Designing a minibinder for the mercuric resistance operon regulatory protein

The binder covers a mostly helical surface, with adjoining loops, on the bacterial mercuric resistance operon regulatory protein. Charged, polar and nonpolar side chains all share this part of the target.

Target sequence: MGQLTIGQLARQSGVGVETIKFYQRRELVKQPPRPVSGFRKYPPETVRQVRFIRRAKELGFSLQEVGELLDLRMTAGTGCGAIRERAEAKLADIRRKRRDLERMETVLKQLTASCRGQGPLNDCPILGALDNEEKMPHE

Starting minibinder, 65 residues: SFEDFTPEERELAAAHAFVRSYMRRNGMPRSASSMRQVLADNPEKAEIFERNDLGPEDYLGPDEQ

The two are predicted to dock like this:
């Protein structure tokens, strides 16, 4: 497999070039040395690393957390248990956010149900509830 | 996230978004020749890409996956 330009890396990894530059600045992706002539060349395995970062971000890991996962992968003696522990913490975070979204959905359902979509803005129950925190359902 | 980018990275991201939207609106294929035409029509974007050491093929967006 041949070496890649940054544009080829971005294209094969499903991210923009600016994202690759950002990952390099954050030390998640190694920037290869500038050659005497032409563009920097990336090893083809860099695609897998950028995809790993992208997919972890899609699951809700922060860049700091992704860095920690990458560090664990490079540490001799690291077992799957350390990775599993990080994934379980993320799962708990996701479950907490889902409960928050369910509460928000309930509030918005009640607000929209209380409004017929007609009449003056002064009589709008949605605006009234947003103007006064004490009138917000389920808060 | 976009908020974590430097102003230069944000500028580059915006330039890529502009070029892709321009190509889509004008029914242009995602090719180096189309990109050269887009950059000829929009020299301020060409300048941004040149400052970032990007050639026409480097402007192509990610594969659909």

All structures and binding changes here come from computation, not experiment. Each mutant is made from the best design so far, the parent, and compared with it. Residues belong to the binder unless marked as the target's. The starting design has no reliable placement on the target, so its contacts are unknown.

What happens when Glu9, in the first helix, is swapped to Ser?

Result: Predicted binding is weaker, and the parent stays. Neither design has a dependable pose, so contacts cannot explain the loss.

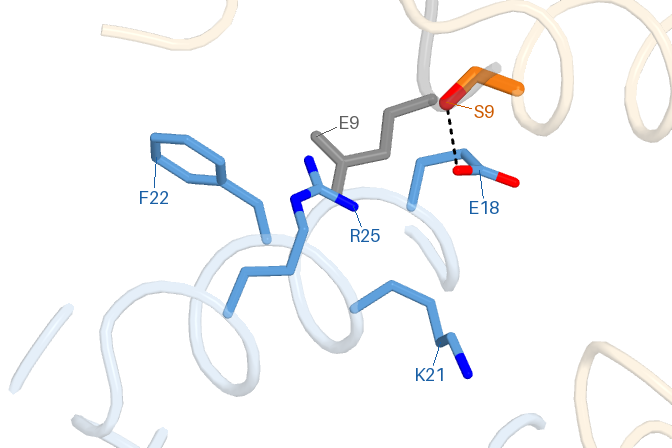
Glu9 to Ser, with the old side chain gray, the new one orange, and target Glu18, Lys21, Phe22 and Arg25 blue. Each close-up shows one of several predicted models, with close polar atoms joined by dashes; some don't hold up in repeat predictions, and the text doesn't count them.

Does Ser1 to Thr, at the tip of the opening loop, make a difference?

Result: The extra methyl group is predicted to be harmless but brings no gain. The placement remains uncertain, and Ser1 is retained.

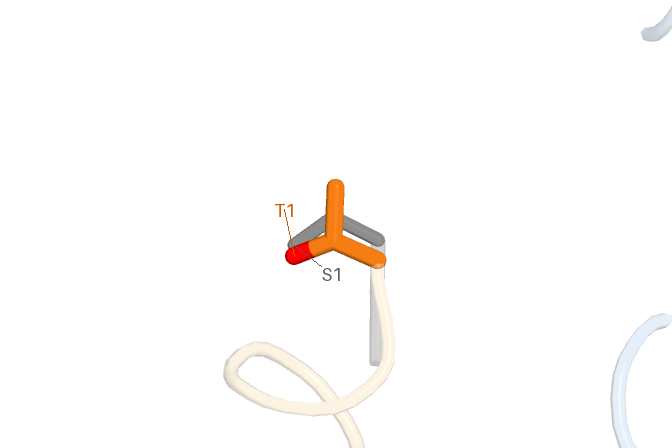
Ser1 to Thr, with no target residue near enough to show.

How does Asn52 to Leu, in the third helix, fare?

Result: Trading the amide for a nonpolar side chain is predicted to impair binding, so Asn52 stays. There is no trustworthy pose to suggest why.

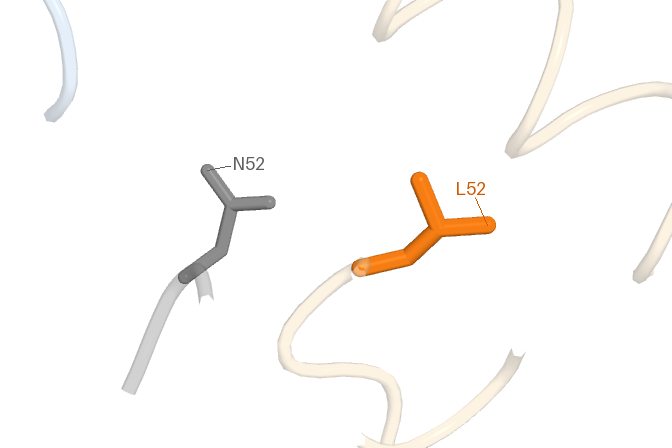
Asn52 to Leu, with the old binder overlaid on the new pose and no target residue near enough to show.

What comes of pairing two loop swaps, Asp4 to Glu and Arg30 to Leu?

Result: Predicted binding is far stronger, and this mutant becomes the parent. It has a defined pose, in which Glu4 rests against target Phe22, forms a salt bridge with target Lys57 and hydrogen-bonds through its backbone to target Arg25. Leu30 makes no lasting contact. The longer acid may reach the target better, or losing Arg30 may ease repulsion from a basic surface, but neither swap can be credited alone.

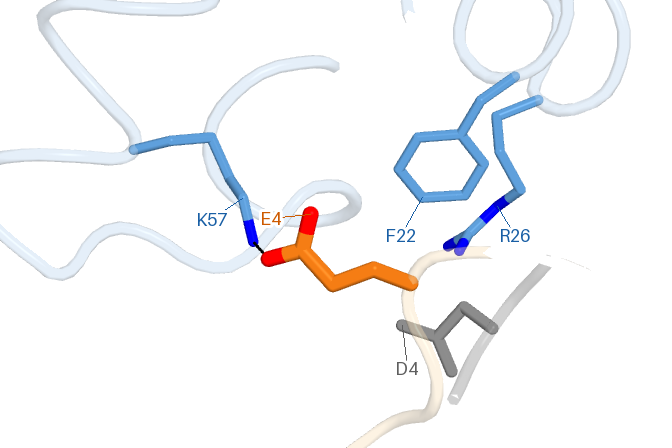
Asp4 to Glu, with target Phe22, Arg26 and Lys57.

Loop residue Thr6 lies against target Arg25, and Glu57, in the fourth helix, against target Phe39. What do Thr6 to Glu and Glu57 to Phe do together?

Result: The pair is predicted to be very harmful and is dropped. The binder no longer settles reliably, and either swap could be responsible.

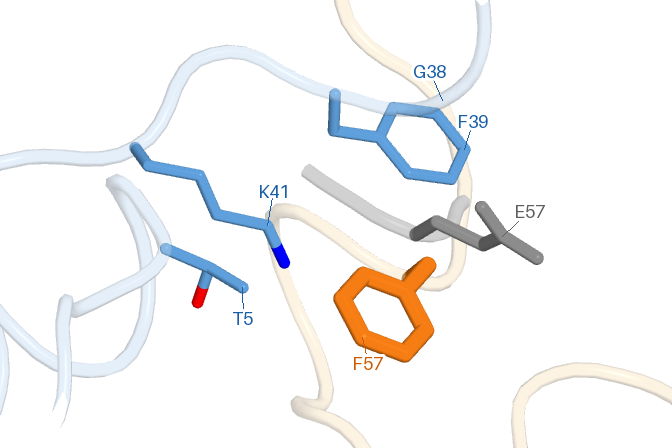
Glu57 to Phe, with target Thr5, Gly38, Phe39 and Lys41.

Phe5 nestles against target Glu18, Thr19 and Phe22, while Leu54 grazes target Ile6, Val17, Lys21 and Arg34. What follows from the loop swaps Phe5 to Trp and Leu54 to Tyr?

Result: Predicted binding is much weaker, so the parent stands. The defined pose is lost, perhaps because one or both larger side chains do not fit.

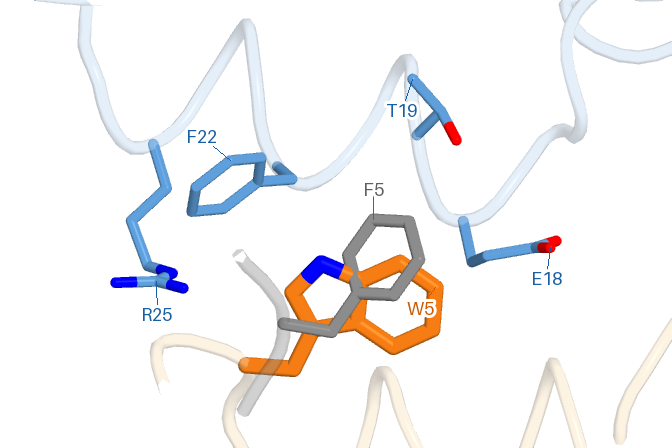
Phe5 to Trp, with target Glu18, Thr19, Phe22 and Arg25.

Phe2, in the opening loop, only brushes target Lys57. What is the effect of Phe2 to Glu?

Result: The swap is predicted to improve binding and is carried forward. Glu2 leans on target Arg26 and hydrogen-bonds to it through its own backbone. Its neighbor Glu3 gains packing with target Leu63 and hydrogen bonds to the backbone of target Leu63 and Gln64. An acid probably suits this basic patch better than a little-used ring, helping to seat the loop.

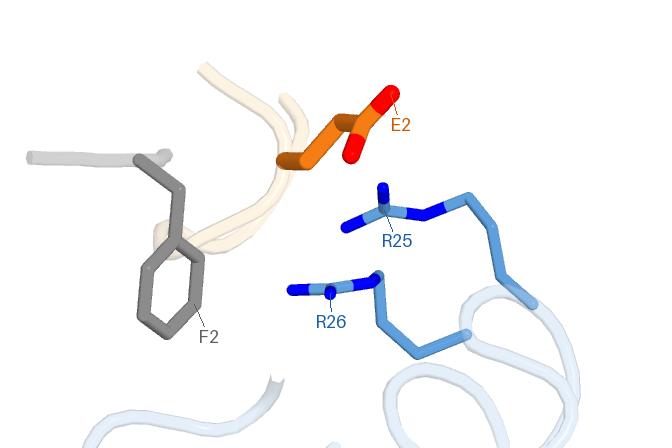
Phe2 to Glu, with target Arg25 and Arg26 and the old binder overlaid on the new pose.

Asp53, in the loop after the third helix, forms salt bridges with target Arg34 and Arg40. How does Asp53 to Trp fare?

Result: Predicted binding is far weaker, and Asp53 stays. The ring lies against target Arg34, but this packing apparently cannot replace a small acid paired with the arginines.

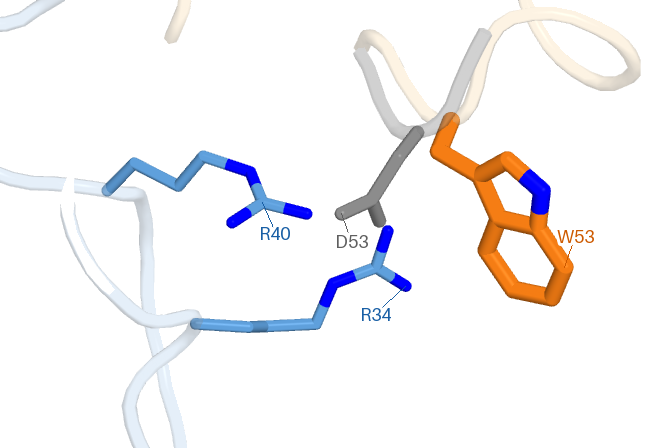
Asp53 to Trp, with target Arg34 and Arg40.

What about Asp53 to Gln, facing those same target arginines?

Result: This swap is predicted to be harmful and is not kept. Gln53 makes only glancing contact with them, probably because a longer, neutral amide matches neither the charge nor the fit of aspartate.

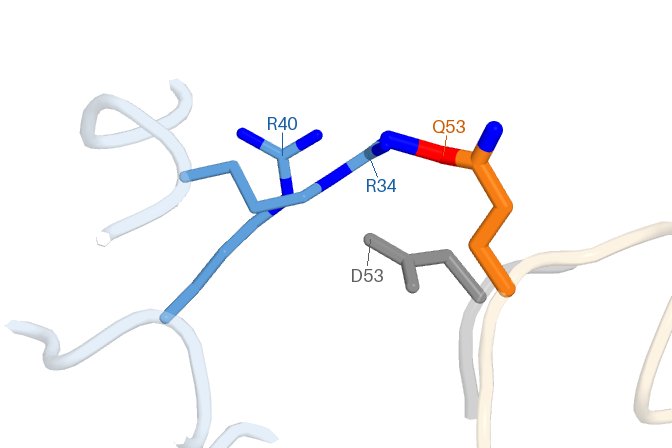
Asp53 to Gln, with target Arg34 and Arg40.

Glu2 contacts target Arg26, and the backbone of Glu4 bonds to target Arg25. What happens with Glu2 to Gln plus Glu4 to Gly?

Result: Together they are predicted to impair binding greatly, leaving the parent in place. Gly4 keeps the backbone bond, but Gln2 has no stable contact, and Glu3 loses its salt bridge to target Arg26 and its hold on target Leu63. Reduced negative charge, the flexibility of glycine, or both may loosen the loop.

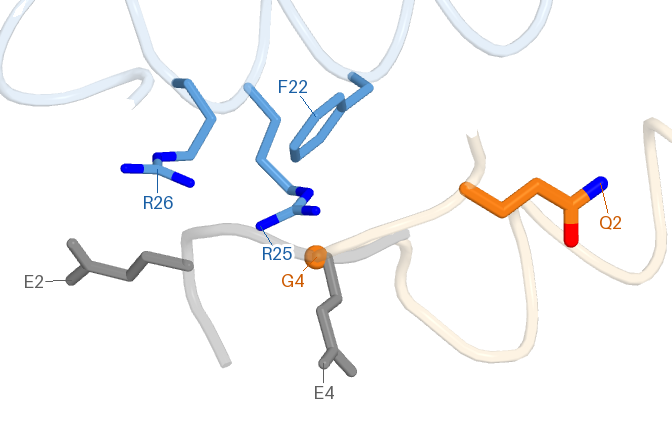
Glu2 to Gln and Glu4 to Gly, with target Phe22, Arg25 and Arg26.

Glu3 pairs with target Arg26 and engages target Ser62, Leu63 and Gln64, while Glu57 touches target Phe39. What do Glu3 to Met and Glu57 to Asp bring?

Result: Predicted binding is much weaker, and both swaps are discarded. The pose shifts, with Met3 moving onto target Thr19 and Phe22 and Asp57 making no steady contact. Glu2 lets go of target Arg26 and Phe5 of target Thr19, although new packing appears elsewhere. Methionine cannot reproduce the polar bonds of glutamate, a plausible cause, but the shorter acid at 57 may contribute.

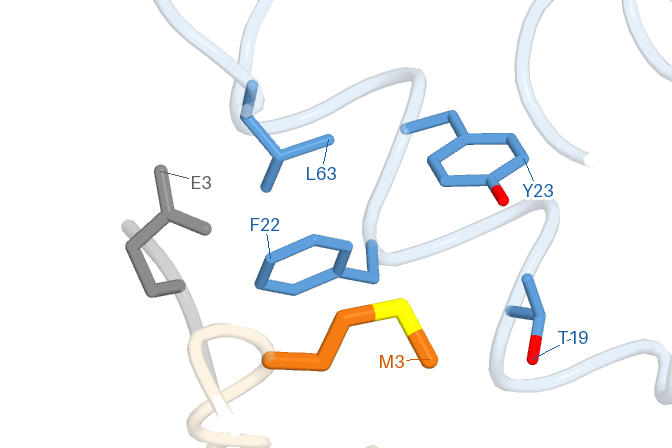
Glu3 to Met, with target Thr19, Phe22, Tyr23 and Leu63 and the old binder overlaid on the new pose.

In the fourth helix, Asp58 bonds through its backbone to target Thr5 and Gly7 and touches target Phe39. Tyr59 bonds through its backbone to target Arg11 and rests on target Val17. How do Asp58 to Asn and Tyr59 to Thr fare?

Result: The pair is predicted to be harmful, so the parent remains. Asn58 packs against target Thr5, Ile6 and Phe39 and keeps the bond to target Gly7, while Thr59 merely skims target Gly7 and Val17. The hydrogen bonds to target Thr5 and Arg11 are gone, which, with the missing ring, may explain the decline.

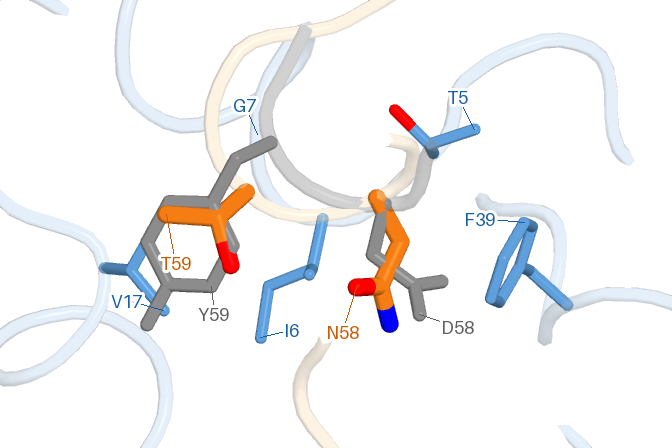
Asp58 to Asn and Tyr59 to Thr, with target Thr5, Ile6, Gly7, Val17 and Phe39.

With Glu2 against target Arg26 and Glu57 against target Phe39, what comes of Glu2 to Asp and Glu57 to Lys?

Result: Predicted binding is far weaker, and the mutant is set aside. It has no dependable pose. A shorter acid at 2 or a positive charge at 57 could each be at fault.

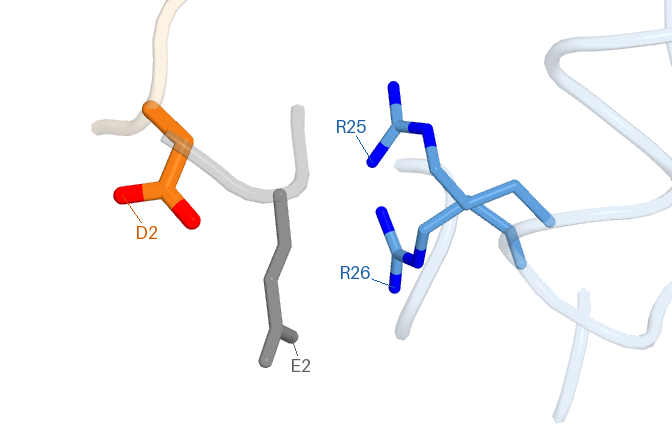
Glu2 to Asp, with target Arg25 and Arg26 and the mutant overlaid on the parent's pose.

Asp53 bridges to target Arg34 and Arg40. What does Asp53 to Glu do?

Result: The swap is predicted to be very harmful, and Asp53 is retained. Glu53 keeps the salt bridges, packs against those arginines and target Phe39, and bonds to the backbone of target Arg40. Elsewhere, however, Glu3 loses contacts with target Arg26, Leu63 and Gln64. The extra methylene may reposition the binder at the expense of its opening loop, suggesting that length matters here as well as charge.

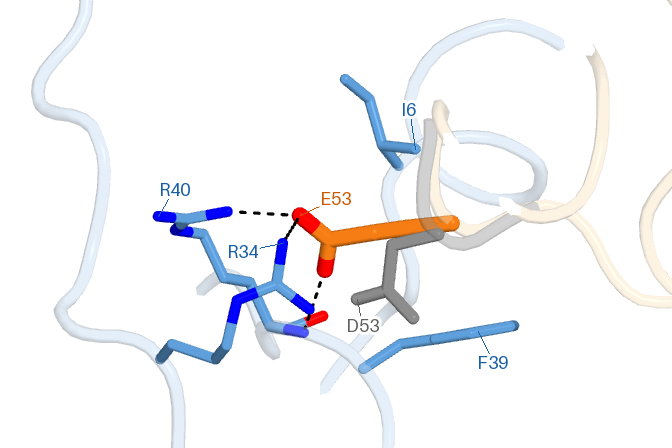
Asp53 to Glu, with target Ile6, Arg34, Phe39 and Arg40 and the old binder overlaid on the new pose.

Glu9 lies on target Phe22 and forms a salt bridge with target Arg25, while Tyr59 contacts target Arg11 and Val17. What follows from Glu9 to Phe with Tyr59 to His?

Result: Predicted binding is much weaker, so neither is kept. Phe9 sits against target Glu18 and Thr19 instead, and His59 still touches target Val17 but loses the bond to target Arg11. Glu2 also leaves target Arg26. The missing salt bridge at 9 is a likely contributor, though the swaps cannot be separated.

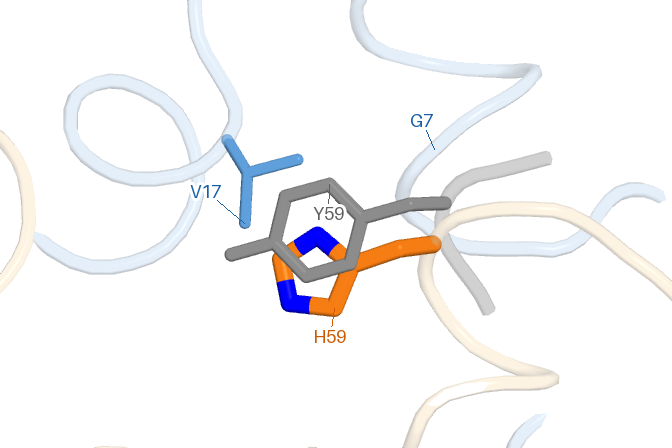
Tyr59 to His, with target Gly7 and Val17.

What happens when the only swap is Glu9 to Arg, replacing the acid that meets target Phe22 and Arg25?

Result: The charge reversal is predicted to impair binding severely, and Glu9 stays. Arg9 packs against target Glu18, Thr19 and Phe22 and hydrogen-bonds to that threonine. Glu4 gains contacts, but Glu2 loses target Arg26 and Glu3 its bond to target Gln64. Every replacement tried at 9 removes the acid and accompanies weaker predicted binding, suggesting that the pairing with target Arg25 matters.

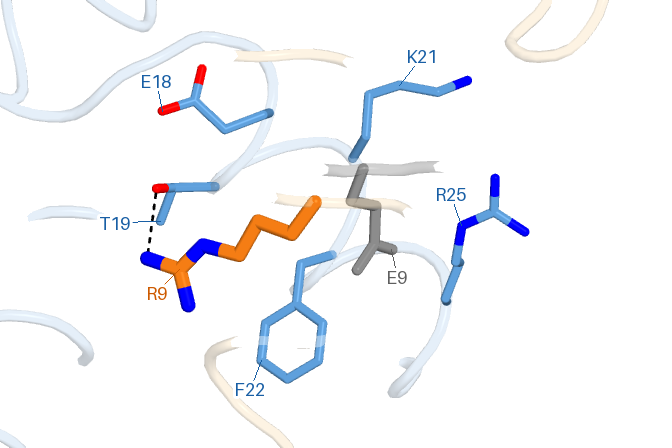
Glu9 to Arg, with target Glu18, Thr19, Lys21, Phe22 and Arg25.

The backbone of Glu4 bonds to target Arg25, and Asp53 pairs with target Arg34 and Arg40. How do Glu4 to Leu and Asp53 to Arg fare?

Result: Predicted binding is far weaker, and the parent is unchanged. No reliable pose remains. Arg53 would probably be repelled by the target arginines, although Leu4 may share the blame.

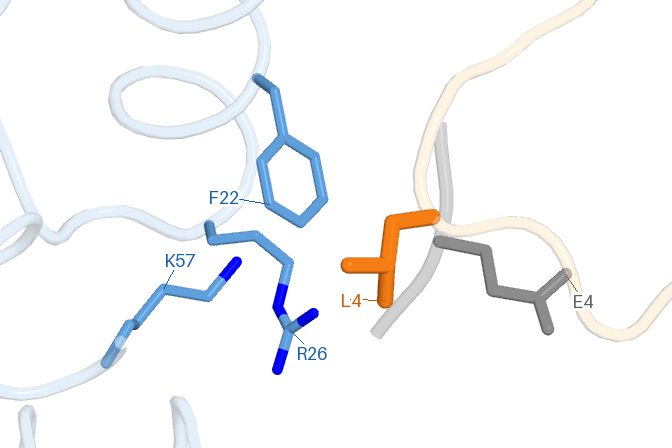
Glu4 to Leu, with target Phe22, Arg26 and Lys57.

Leu60, in the fourth helix, lightly touches target Arg11. What is the effect of Leu60 to Tyr?

Result: The swap is predicted to be helpful and is kept. Tyr60 packs against target Arg11, and Asp58 gains a salt bridge with target Arg34. A flat aromatic ring likely gives arginine a better resting surface than branched leucine does.

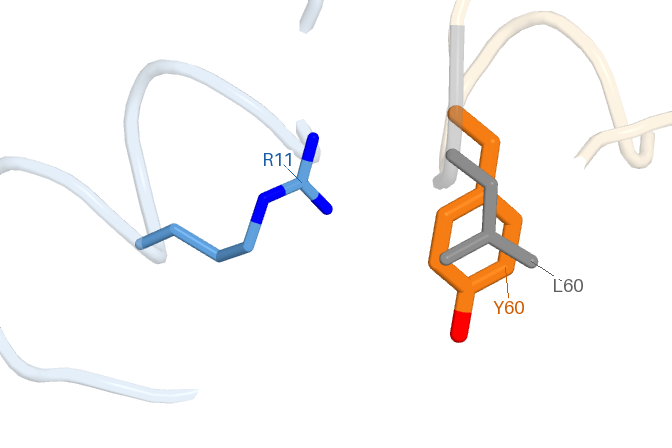
Leu60 to Tyr, with target Arg11.

The best design overall combines Phe2 to Glu, Asp4 to Glu, Arg30 to Leu and Leu60 to Tyr. Its interface is confidently modelled, and its predicted binding is far stronger than that of the starting design.

Final sequence: SEEEFTPEERELAAAHAFVRSYMRRNGMPLSASSMRQVLADNPEKAEIFERNDLGPEDYYGPDEQ

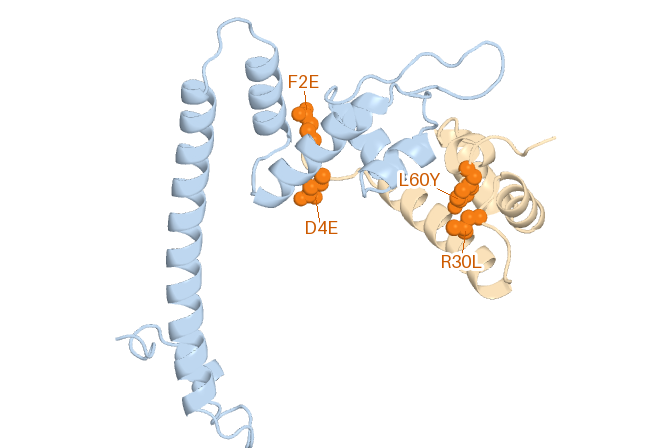
The final complex, with the target pale blue, the binder pale orange and side chains that differ from the start as orange spheres.

Against this target, the predictions favor acids placed precisely beside its arginines. In the opening loop, Glu2 and Glu3 meet target Arg26, and Glu3 also reaches the backbone of target Leu63 and Gln64. Glu9 pairs with target Arg25, the short Asp53 with target Arg34 and Arg40, and Asp58 with target Arg34. Aromatic side chains supply packing: Phe5 against target Glu18, Thr19 and Phe22, Tyr59 against target Val17, and Tyr60 against target Arg11. Single swaps support the choices at 2, 9, 53 and 60, along with Asn52, which contacts target Lys21 in the final model. The others, including Glu4 and Leu30, rest on paired swaps.

The predictions disfavor neutral or positive residues at 9 and 53, even a slightly longer acid at 53, leucine at 52, and enlarging 5 and 54 together. They also disfavor swaps that gain local contacts while pulling the opening loop away from target Arg26, Leu63 and Gln64.